# Reading a nanobody's grip on a helical, acidic surface

What would you reach for first on a protein surface that displays a tryptophan, broad and aromatic, among helices lined with leucines and glutamates? Keep that question in mind. The target is a transcription elongation factor from Desulfobacter, possibly one domain of it, and the binder is a nanobody. Its residues are numbered straight along the chain, not by an antibody scheme.

Target: MEKEFLITEFDLERLEALLERCWDVSCFDNKNLEALQKKILNCIVVPPEYIPGTIITMNSTFTIENEATNKTETYTLVFPEHADIDGNKISILAPIGTAVLGHRVGESIEWAAPSGHRQIRFVEIHFQPETAGQFDT

Starting nanobody: QVQLVEYGGGSVQAGGYLRLSCVASGSNPLFFYMGWYRQAPGKERELVASIILARRTNYADSVKGRFTISRDNAKNTVYLQMNSLKPEDTAVYYCAAIGLRRDDYDYWGQGTQVTVSS

Structure prediction before any mutation:
Amino acid sequence: MEKEFLITEFDLERLEALLERCWDVSCFDNKNLEALQKKILNCIVVPPEYIPGTIITMNSTFTIENEATNKTETYTLVFPEHADIDGNKISILAPIGTAVLGHRVGESIEWAAPSGHRQIRFVEIHFQPETAGQFDT
Amino acid sequence: QVQLVEYGGGSVQAGGYLRLSCVASGSNPLFFYMGWYRQAPGKERELVASIILARRTNYADSVKGRFTISRDNAKNTVYLQMNSLKPEDTAVYYCAAIGLRRDDYDYWGQGTQVTVSS
């Protein structure tokens, strides 16, 4: 019931460092910083080796489904310096990136896109660094 | 609207310990930054310990290894565990916080006295 989102200790460390840098250099054009801060303050933190393989972590590749249209899309969740729209690499600082972090396959969420609310379901994780034994990426 | 209230101050012998708490009340309970400051008589207020978000901490050199800051978001509370107390730690201790937005103003508690006897 109180299960919100899971995050690894390593991802948390890097995300807090990112948010501090954004604070210091006034990343005013990223409207999603407050949402990411709230998610971090309310997440359940686990060691990387204990995170379930069904949880979306940094650098995971996963598929979501728009429940209204049944269309699917596959993304990789990355830090901002690795964002690449043509490669479906979405930044953690983008609204969809913030929304997916820490959710489990099988969950559905309502995401407030600029064009209105969307219902999305997490279908599958194709790659999670932690499941591959990569605890430092 | 947001009020910070410090608890746990008092008098203790050198080598002792105290745990301060700072409870936040009001309509905006989440903070980007929470910190403890202290001011001894005749001295300027100085940072003792701070925490950014959930776990990113910083300490003054004079308290490293003796003091620990921690945060409990469910209780809207930040703590300062003070071990191996010295007479030099005698001061009024203040809690401070900054909200999640850069342009929020700083919040300060009223302070709690800590006195460490030789």

The tryptophan is the target's Trp23. In the starting design, the binder's Phe32, Ile98 and Arg102 rest against it. Binder Leu53 sits among target leucines, while Arg55, Arg56 and Arg101 pair with the acids Glu9, Glu20 and Glu34. All of this, structures and outcomes alike, is worked out in silico from a model's view of the interface; nothing has been measured. Each design below starts from the template, meaning the best so far.

## 1. Leucine 30 to aspartate, alanine 54 to valine, leucine 100 to isoleucine

Q: Is this triple variant, with one replacement in each binding loop, worth pursuing for binding?

A: Yes, it is predicted to bind better, and all three replacements enter the template. In CDR1, Asp30 still touches target Leu41, as Leu30 did. In CDR2, Val54 keeps its backbone hydrogen bond to Glu16 and adds contact with Leu12, Ile40 and Leu41. In CDR3, Ile100 keeps Gln37 and Lys38 but leaves Glu34. The extra greasy contact at 54 may help, though the three changes are not separated.

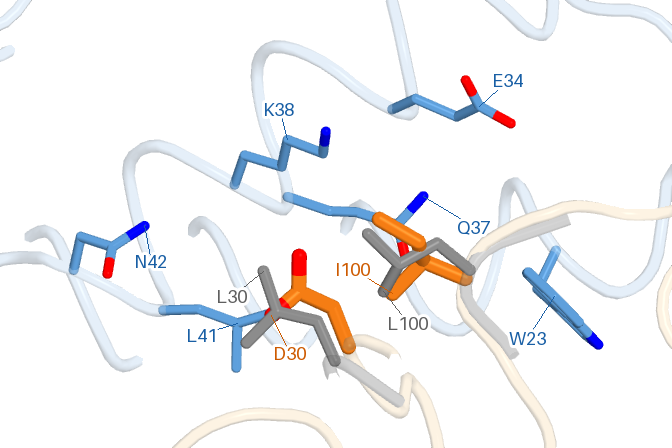
Leucine 100 to isoleucine and leucine 30 to aspartate, old side chains gray and new ones orange, with target residues Trp23, Glu34, Gln37, Lys38, Leu41 and Asn42 in blue. Each close-up shows one of several predicted models, with close polar atoms joined by dashes; only those that persist from model to model count as bonds in the text.

## 2. Aspartate 30 to asparagine, arginine 101 to phenylalanine

Q: I'm sorry to bother you, but could you say whether this pair is a favourable change for binding the target?

A: Neutral, by prediction: about level with the template, which stays as it is. Asn30 keeps the contact with target Leu41. In CDR3, Phe101 still lies against Glu34 but, having no charge, loses the salt bridge Arg101 made there. Perhaps the phenylalanine's bulk makes up for the lost charge; the pair cannot tell us.

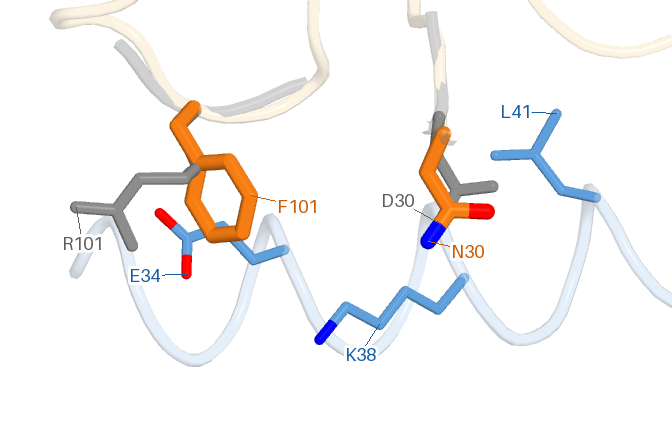
Arginine 101 to phenylalanine and aspartate 30 to asparagine, with target residues Glu34, Lys38 and Leu41.

## 3. Phenylalanine 32 to valine, leucine 53 to threonine, arginine 102 to valine

Q: Would this triple variant hurt the binder's grip on the target?

A: Yes, it is predicted to weaken binding greatly, and the template stands. The model no longer finds a docked arrangement it trusts. In the template, Phe32 covers Glu20 and Trp23, Leu53 nestles among Leu19, Ile40 and Leu41, and Arg102 bonds to Ser26 and to the backbone of Trp23. The replacements offer less bulk, less grease and no charge respectively, a likely reason for the fall, but no single one can be blamed.

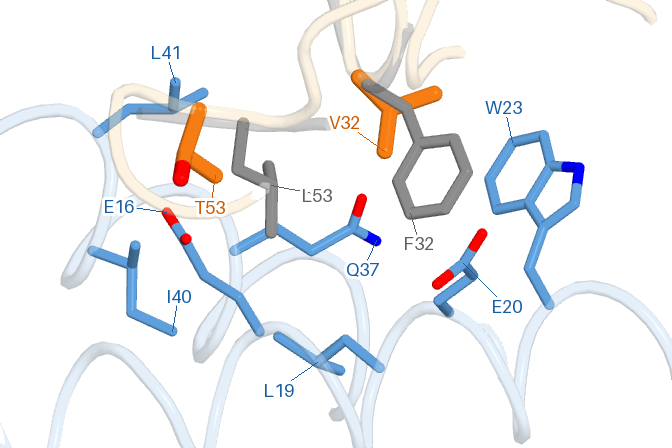
Leucine 53 to threonine and phenylalanine 32 to valine, laid onto the earlier design's pose, with target residues Glu16, Leu19, Glu20, Trp23, Gln37, Ile40 and Leu41.

## 4. Aspartate 30 to arginine, isoleucine 52 to threonine

Q: Briefly: aspartate 30 to arginine with isoleucine 52 to threonine, and binding?

A: Impairs it, and by a wide margin, according to the prediction; neither replacement is kept. No reliable docking emerges. Yet the template's contacts here are modest: Asp30 touches target Leu41, and Ile52 in CDR2 only grazes Glu16 and Glu20. Those contacts do not explain so large a drop, nor which replacement matters more.

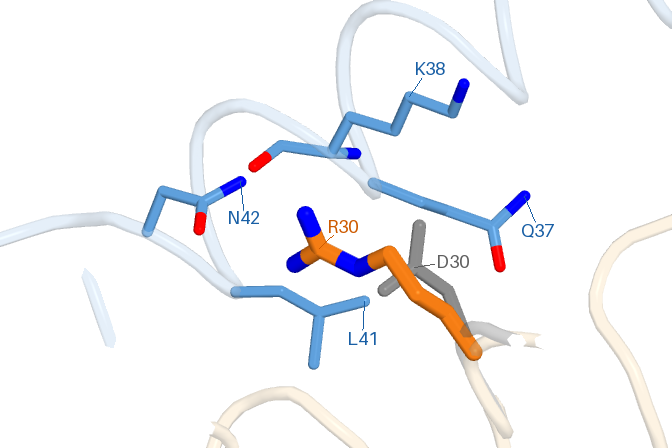
Aspartate 30 to arginine, laid onto the earlier design's pose, with target residues Gln37, Lys38, Leu41 and Asn42.

## 5. Phenylalanine 32 to tryptophan, arginine 56 to glutamine

Q: Is this double variant, with a larger aromatic and a neutral side chain, worth pursuing for binding?

A: No, it is predicted to bind far worse, and the template is unchanged. The modelled complex loses its definition. Arg56, in CDR2, forms a salt bridge with target Glu20 and lies along Glu16 and Ala17. Glutamine is polar but uncharged, so it cannot replace that salt bridge, which may be part of the trouble. Tryptophan's share remains unknown.

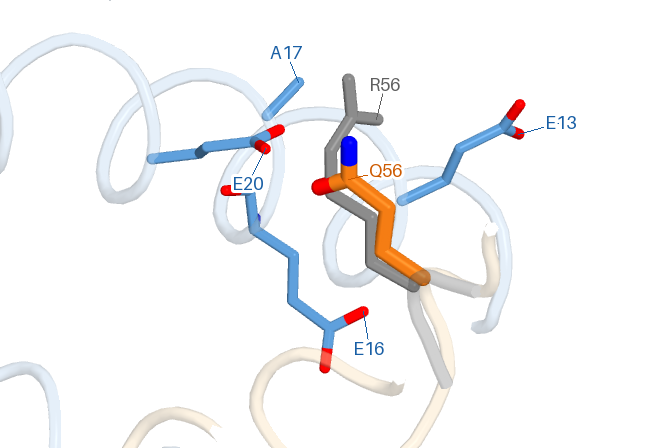
Arginine 56 to glutamine, laid onto the earlier design's pose, with target residues Glu13, Glu16, Ala17 and Glu20.

## 6. Valine 54 to proline, isoleucine 100 to phenylalanine

Q: I'm sorry to bother you again, but is this pair a favourable change for binding the target?

A: Unfavourable, and strongly so, in the model's estimate; the template is kept. Val54 touches Leu12, Ile40 and Leu41 and bonds through its backbone to Glu16, while Ile100 rests on Gln37 and Lys38. No dependable arrangement survives. Proline restricts the backbone, which may not suit a position that bonds through it, but the larger phenylalanine could be at fault too.

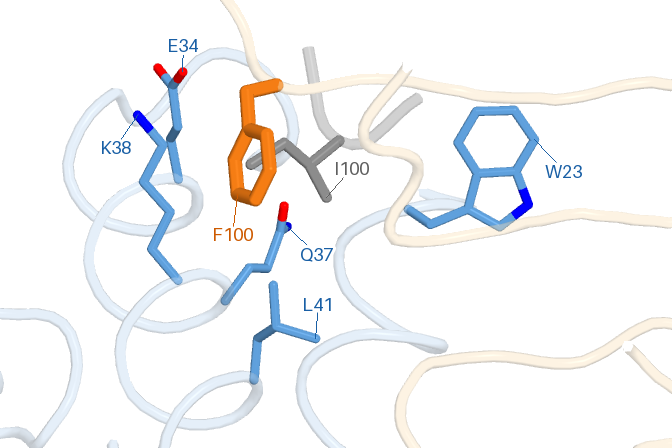
Isoleucine 100 to phenylalanine, with target residues Trp23, Glu34, Gln37, Lys38 and Leu41.

## 7. Aspartate 30 to glutamate, arginine 55 to asparagine

Q: Would this double variant hurt the binder's grip on the target?

A: Yes, the predicted loss is large, and the template carries on without it. Arg55, in CDR2, holds target Glu9 by a salt bridge, touches Leu12 and Val45, and bonds through its backbone to Glu16. Asparagine is shorter and neutral, so the link to Glu9 cannot survive: a plausible cause. Glutamate 30 keeps the negative charge, but its own effect is hidden by the pairing.

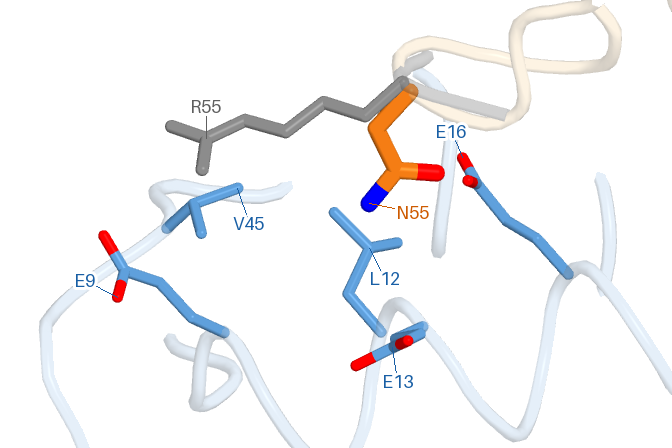
Arginine 55 to asparagine, laid onto the earlier design's pose, with target residues Glu9, Leu12, Glu13, Glu16 and Val45.

## 8. Arginine 56 to serine

Q: Briefly: arginine 56 to serine, and binding?

A: Impairs it badly, by prediction, and the template keeps its arginine. This time the replacement stands alone, so the result belongs to position 56. Arg56 has the reach to lie along target Glu16 and Ala17 and the charge to pair with Glu20. Serine is small and neutral, which probably explains why the model loses the docked arrangement.

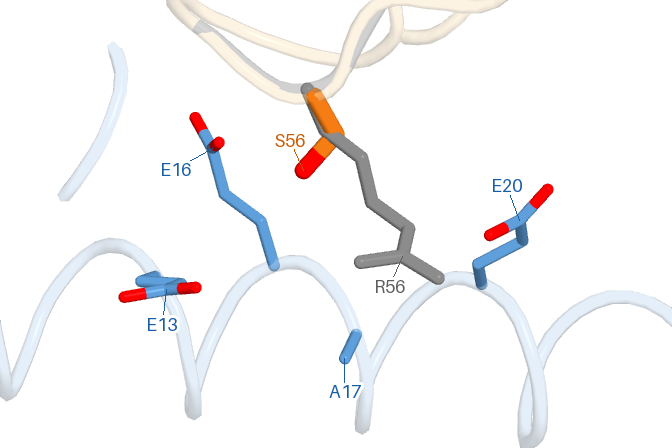
Arginine 56 to serine, laid onto the earlier design's pose, with target residues Glu13, Glu16, Ala17 and Glu20.

## 9. Leucine 53 to tyrosine

Q: Is the leucine 53 to tyrosine variant worth pursuing for binding?

A: No, it is expected to bind far worse, and Leu53 stays in the template. Again there is only one replacement to consider. Leu53, in CDR2, fits among target Leu19, Ile40 and Leu41, with Glu16 and Gln37 alongside. Tyrosine is larger and carries a polar hydroxyl, so it probably suits this greasy setting poorly.

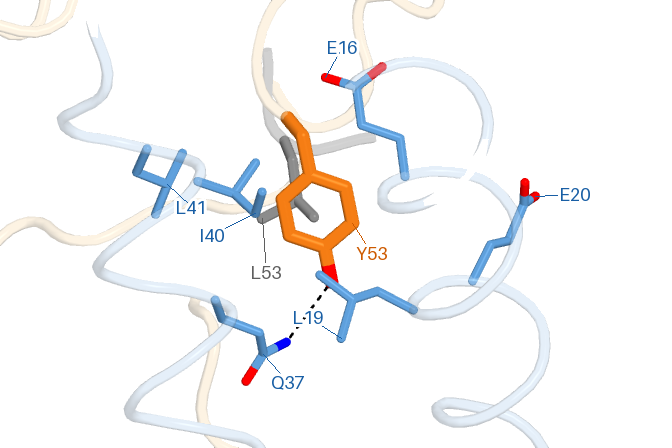
Leucine 53 to tyrosine, with target residues Glu16, Leu19, Glu20, Gln37, Ile40 and Leu41.

## 10. Isoleucine 52 to leucine, valine 54 to threonine, glycine 99 to arginine

Q: Could you say, if it's no bother, whether this trio is a favourable change for binding the target?

A: Unfavourable, with a large predicted drop; none of the three is carried forward. Ile52 and Gly99 make only glancing contact in the template, with Glu16 and Glu20 and with Trp23. Val54 has more to lose: threonine is similar in size but more polar, perhaps a poorer match for Leu12, Ile40 and Leu41. With three changes at once, that stays a suspicion.

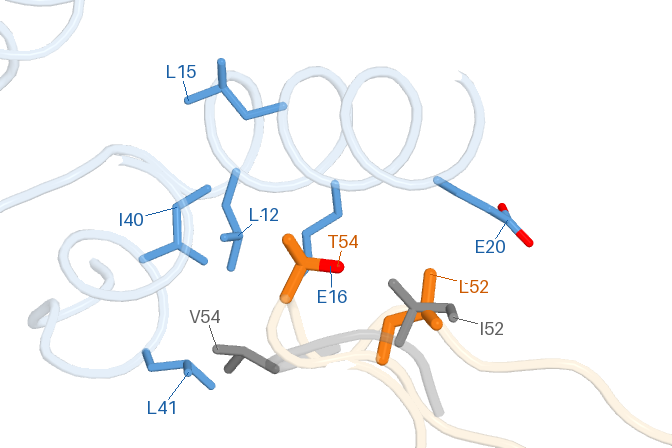
Valine 54 to threonine and isoleucine 52 to leucine, laid onto the earlier design's pose, with target residues Leu12, Leu15, Glu16, Glu20, Ile40 and Leu41.

## 11. Asparagine 28 to isoleucine

Q: Would the asparagine 28 to isoleucine variant hurt the binder's grip on the target?

A: No, it is predicted to improve it, and Ile28 joins the template. Now, where does the gain come from? Position 28, in CDR1, has no steady contact with the target before or after the replacement. The contacts leave this one unexplained.

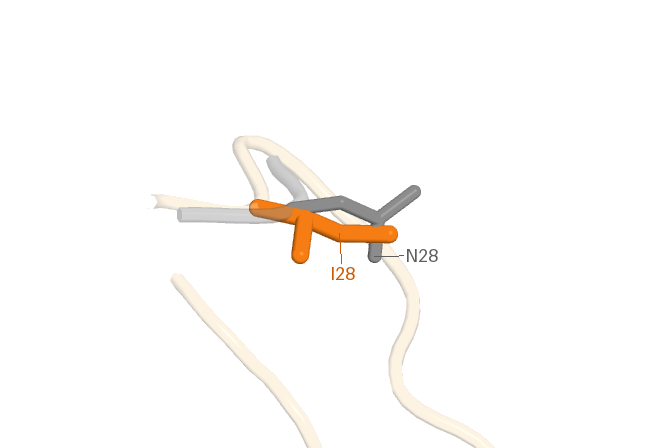
Asparagine 28 to isoleucine, with no target residue close enough to be drawn.

## 12. Isoleucine 98 to lysine, glycine 99 to threonine

Q: Briefly: isoleucine 98 to lysine with glycine 99 to threonine, and binding?

A: Improves it, by prediction, and both replacements enter the template. In CDR3, Lys98 still rests against target Trp23, as Ile98 did, and Thr99 gains a backbone hydrogen bond to Trp23. Elsewhere, Asp30 now forms a salt bridge with Lys38, and Phe32 bonds through its backbone to Gln37, while Ile100 gives up its own bond to Gln37. The new polar links may account for the gain, shared between the two replacements.

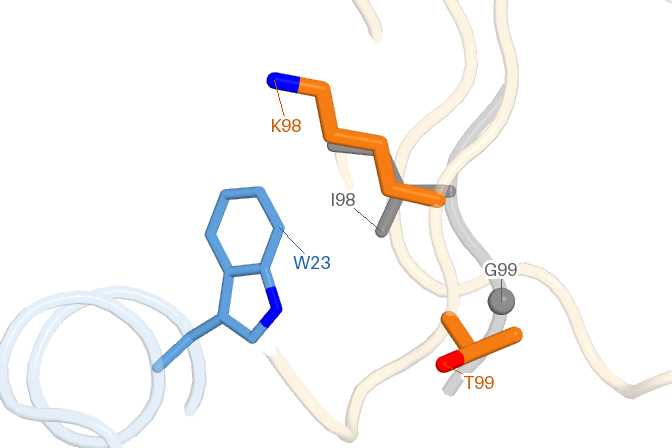
Isoleucine 98 to lysine and glycine 99 to threonine, with target residue Trp23.

## 13. Phenylalanine 32 to aspartate

Q: Is the phenylalanine 32 to aspartate variant worth pursuing for binding?

A: No, it is predicted to bind far worse, and the template retains Phe32. Here position 32 is tested alone. Phe32 lies against target Leu19, Glu20, Trp23 and Gln37. Aspartate replaces an aromatic ring with a small negative charge, near an acid, and that mismatch is the likely reason no trustworthy docking remains.

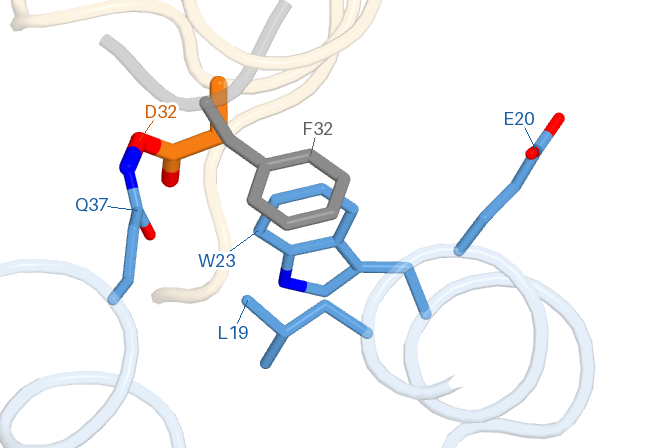
Phenylalanine 32 to aspartate, with target residues Leu19, Glu20, Trp23 and Gln37.

## 14. Phenylalanine 32 to tyrosine, leucine 53 to tyrosine, arginine 101 to leucine

Q: I'm sorry to bother you once more, but is this trio a favourable change for binding the target?

A: Unfavourable, by a large predicted margin, so the template holds. Leucine 53 to tyrosine already fails on its own, in an earlier template, and may well be enough to explain this result. Leu101 also cannot form Arg101's salt bridge with target Glu34. Whether tyrosine would serve at 32 is left open.

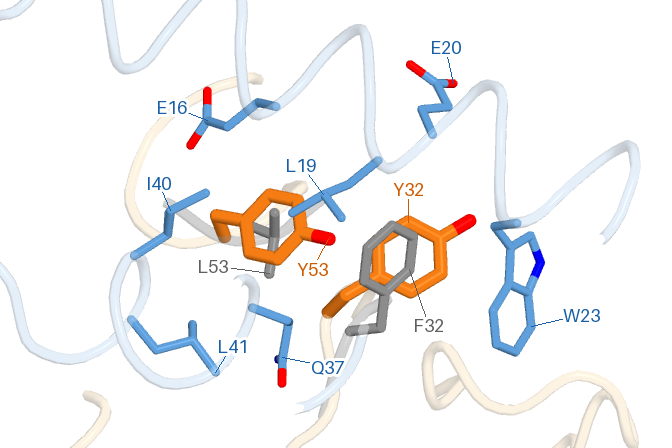
Leucine 53 to tyrosine and phenylalanine 32 to tyrosine, with target residues Glu16, Leu19, Glu20, Trp23, Gln37, Ile40 and Leu41.

## 15. Valine 54 to alanine

Q: Would the valine 54 to alanine variant hurt the binder's grip on the target?

A: Yes, it is predicted to weaken binding greatly, and Val54 remains. Alanine only brushes target Leu41, losing Leu12, Ile40 and the backbone bond to Glu16. Neighbours shift too: Arg55 gains a salt bridge with Glu16, but Asp30 leaves Leu41. Alanine's smaller side chain probably fills the space less well, although the starting design did carry alanine here.

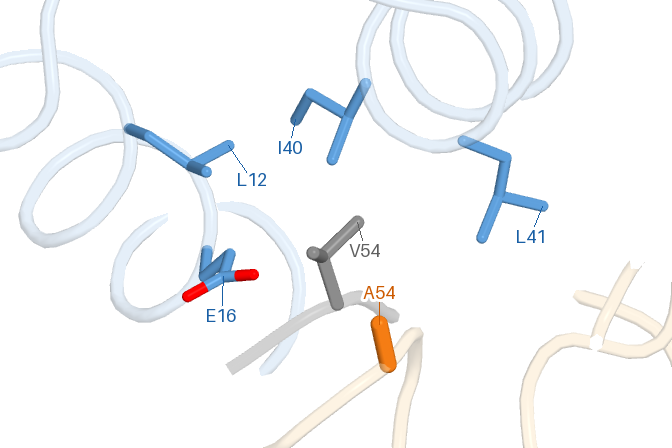
Valine 54 to alanine, with target residues Leu12, Glu16, Ile40 and Leu41.

## What this target wants from a binder

The best design overall is the template that emerges from the isoleucine 98 to lysine and glycine 99 to threonine pair. It also carries Ile28, Asp30, Val54 and Ile100, and is predicted to be far better than the start.

Final nanobody: QVQLVEYGGGSVQAGGYLRLSCVASGSIPDFFYMGWYRQAPGKERELVASIILVRRTNYADSVKGRFTISRDNAKNTVYLQMNSLKPEDTAVYYCAAKTIRRDDYDYWGQGTQVTVSS

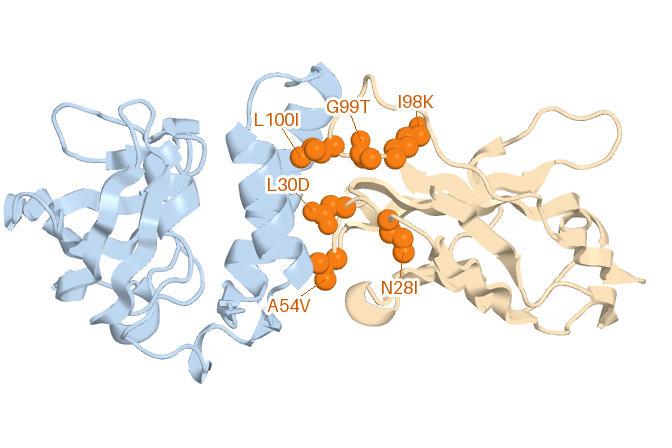
The whole final complex, target pale blue and binder pale orange, with the side chains that differ from the start as orange spheres.

So what do the predictions favor? Around target Trp23, they favor an aromatic at binder position 32: phenylalanine is kept, aspartate fails alone, and valine, tryptophan and tyrosine fail only in company. Lysine or isoleucine at 98 can rest on the same tryptophan, and threonine at 99 goes with a backbone bond to it.

Against target Leu12, Leu19, Ile40 and Leu41, they favor compact, greasy side chains: leucine at 53, not tyrosine, and valine at 54, not alanine. Threonine at either position, and proline at 54, appear only in failing combinations.

Facing the glutamates, they favor arginine at 56, where serine fails alone and glutamine fails in company. Arginine at 55 looks valuable for Glu9, though its test is shared. Arginine at 101 pairs with Glu34, yet one design without it holds level. Aspartate at 30 can pair with Lys38, but its worth is never isolated.

Avoid, then, trimming the greasy contacts, overfilling position 53, or removing the charge at 56. And remember Ile28, whose predicted benefit comes with no contact to explain it.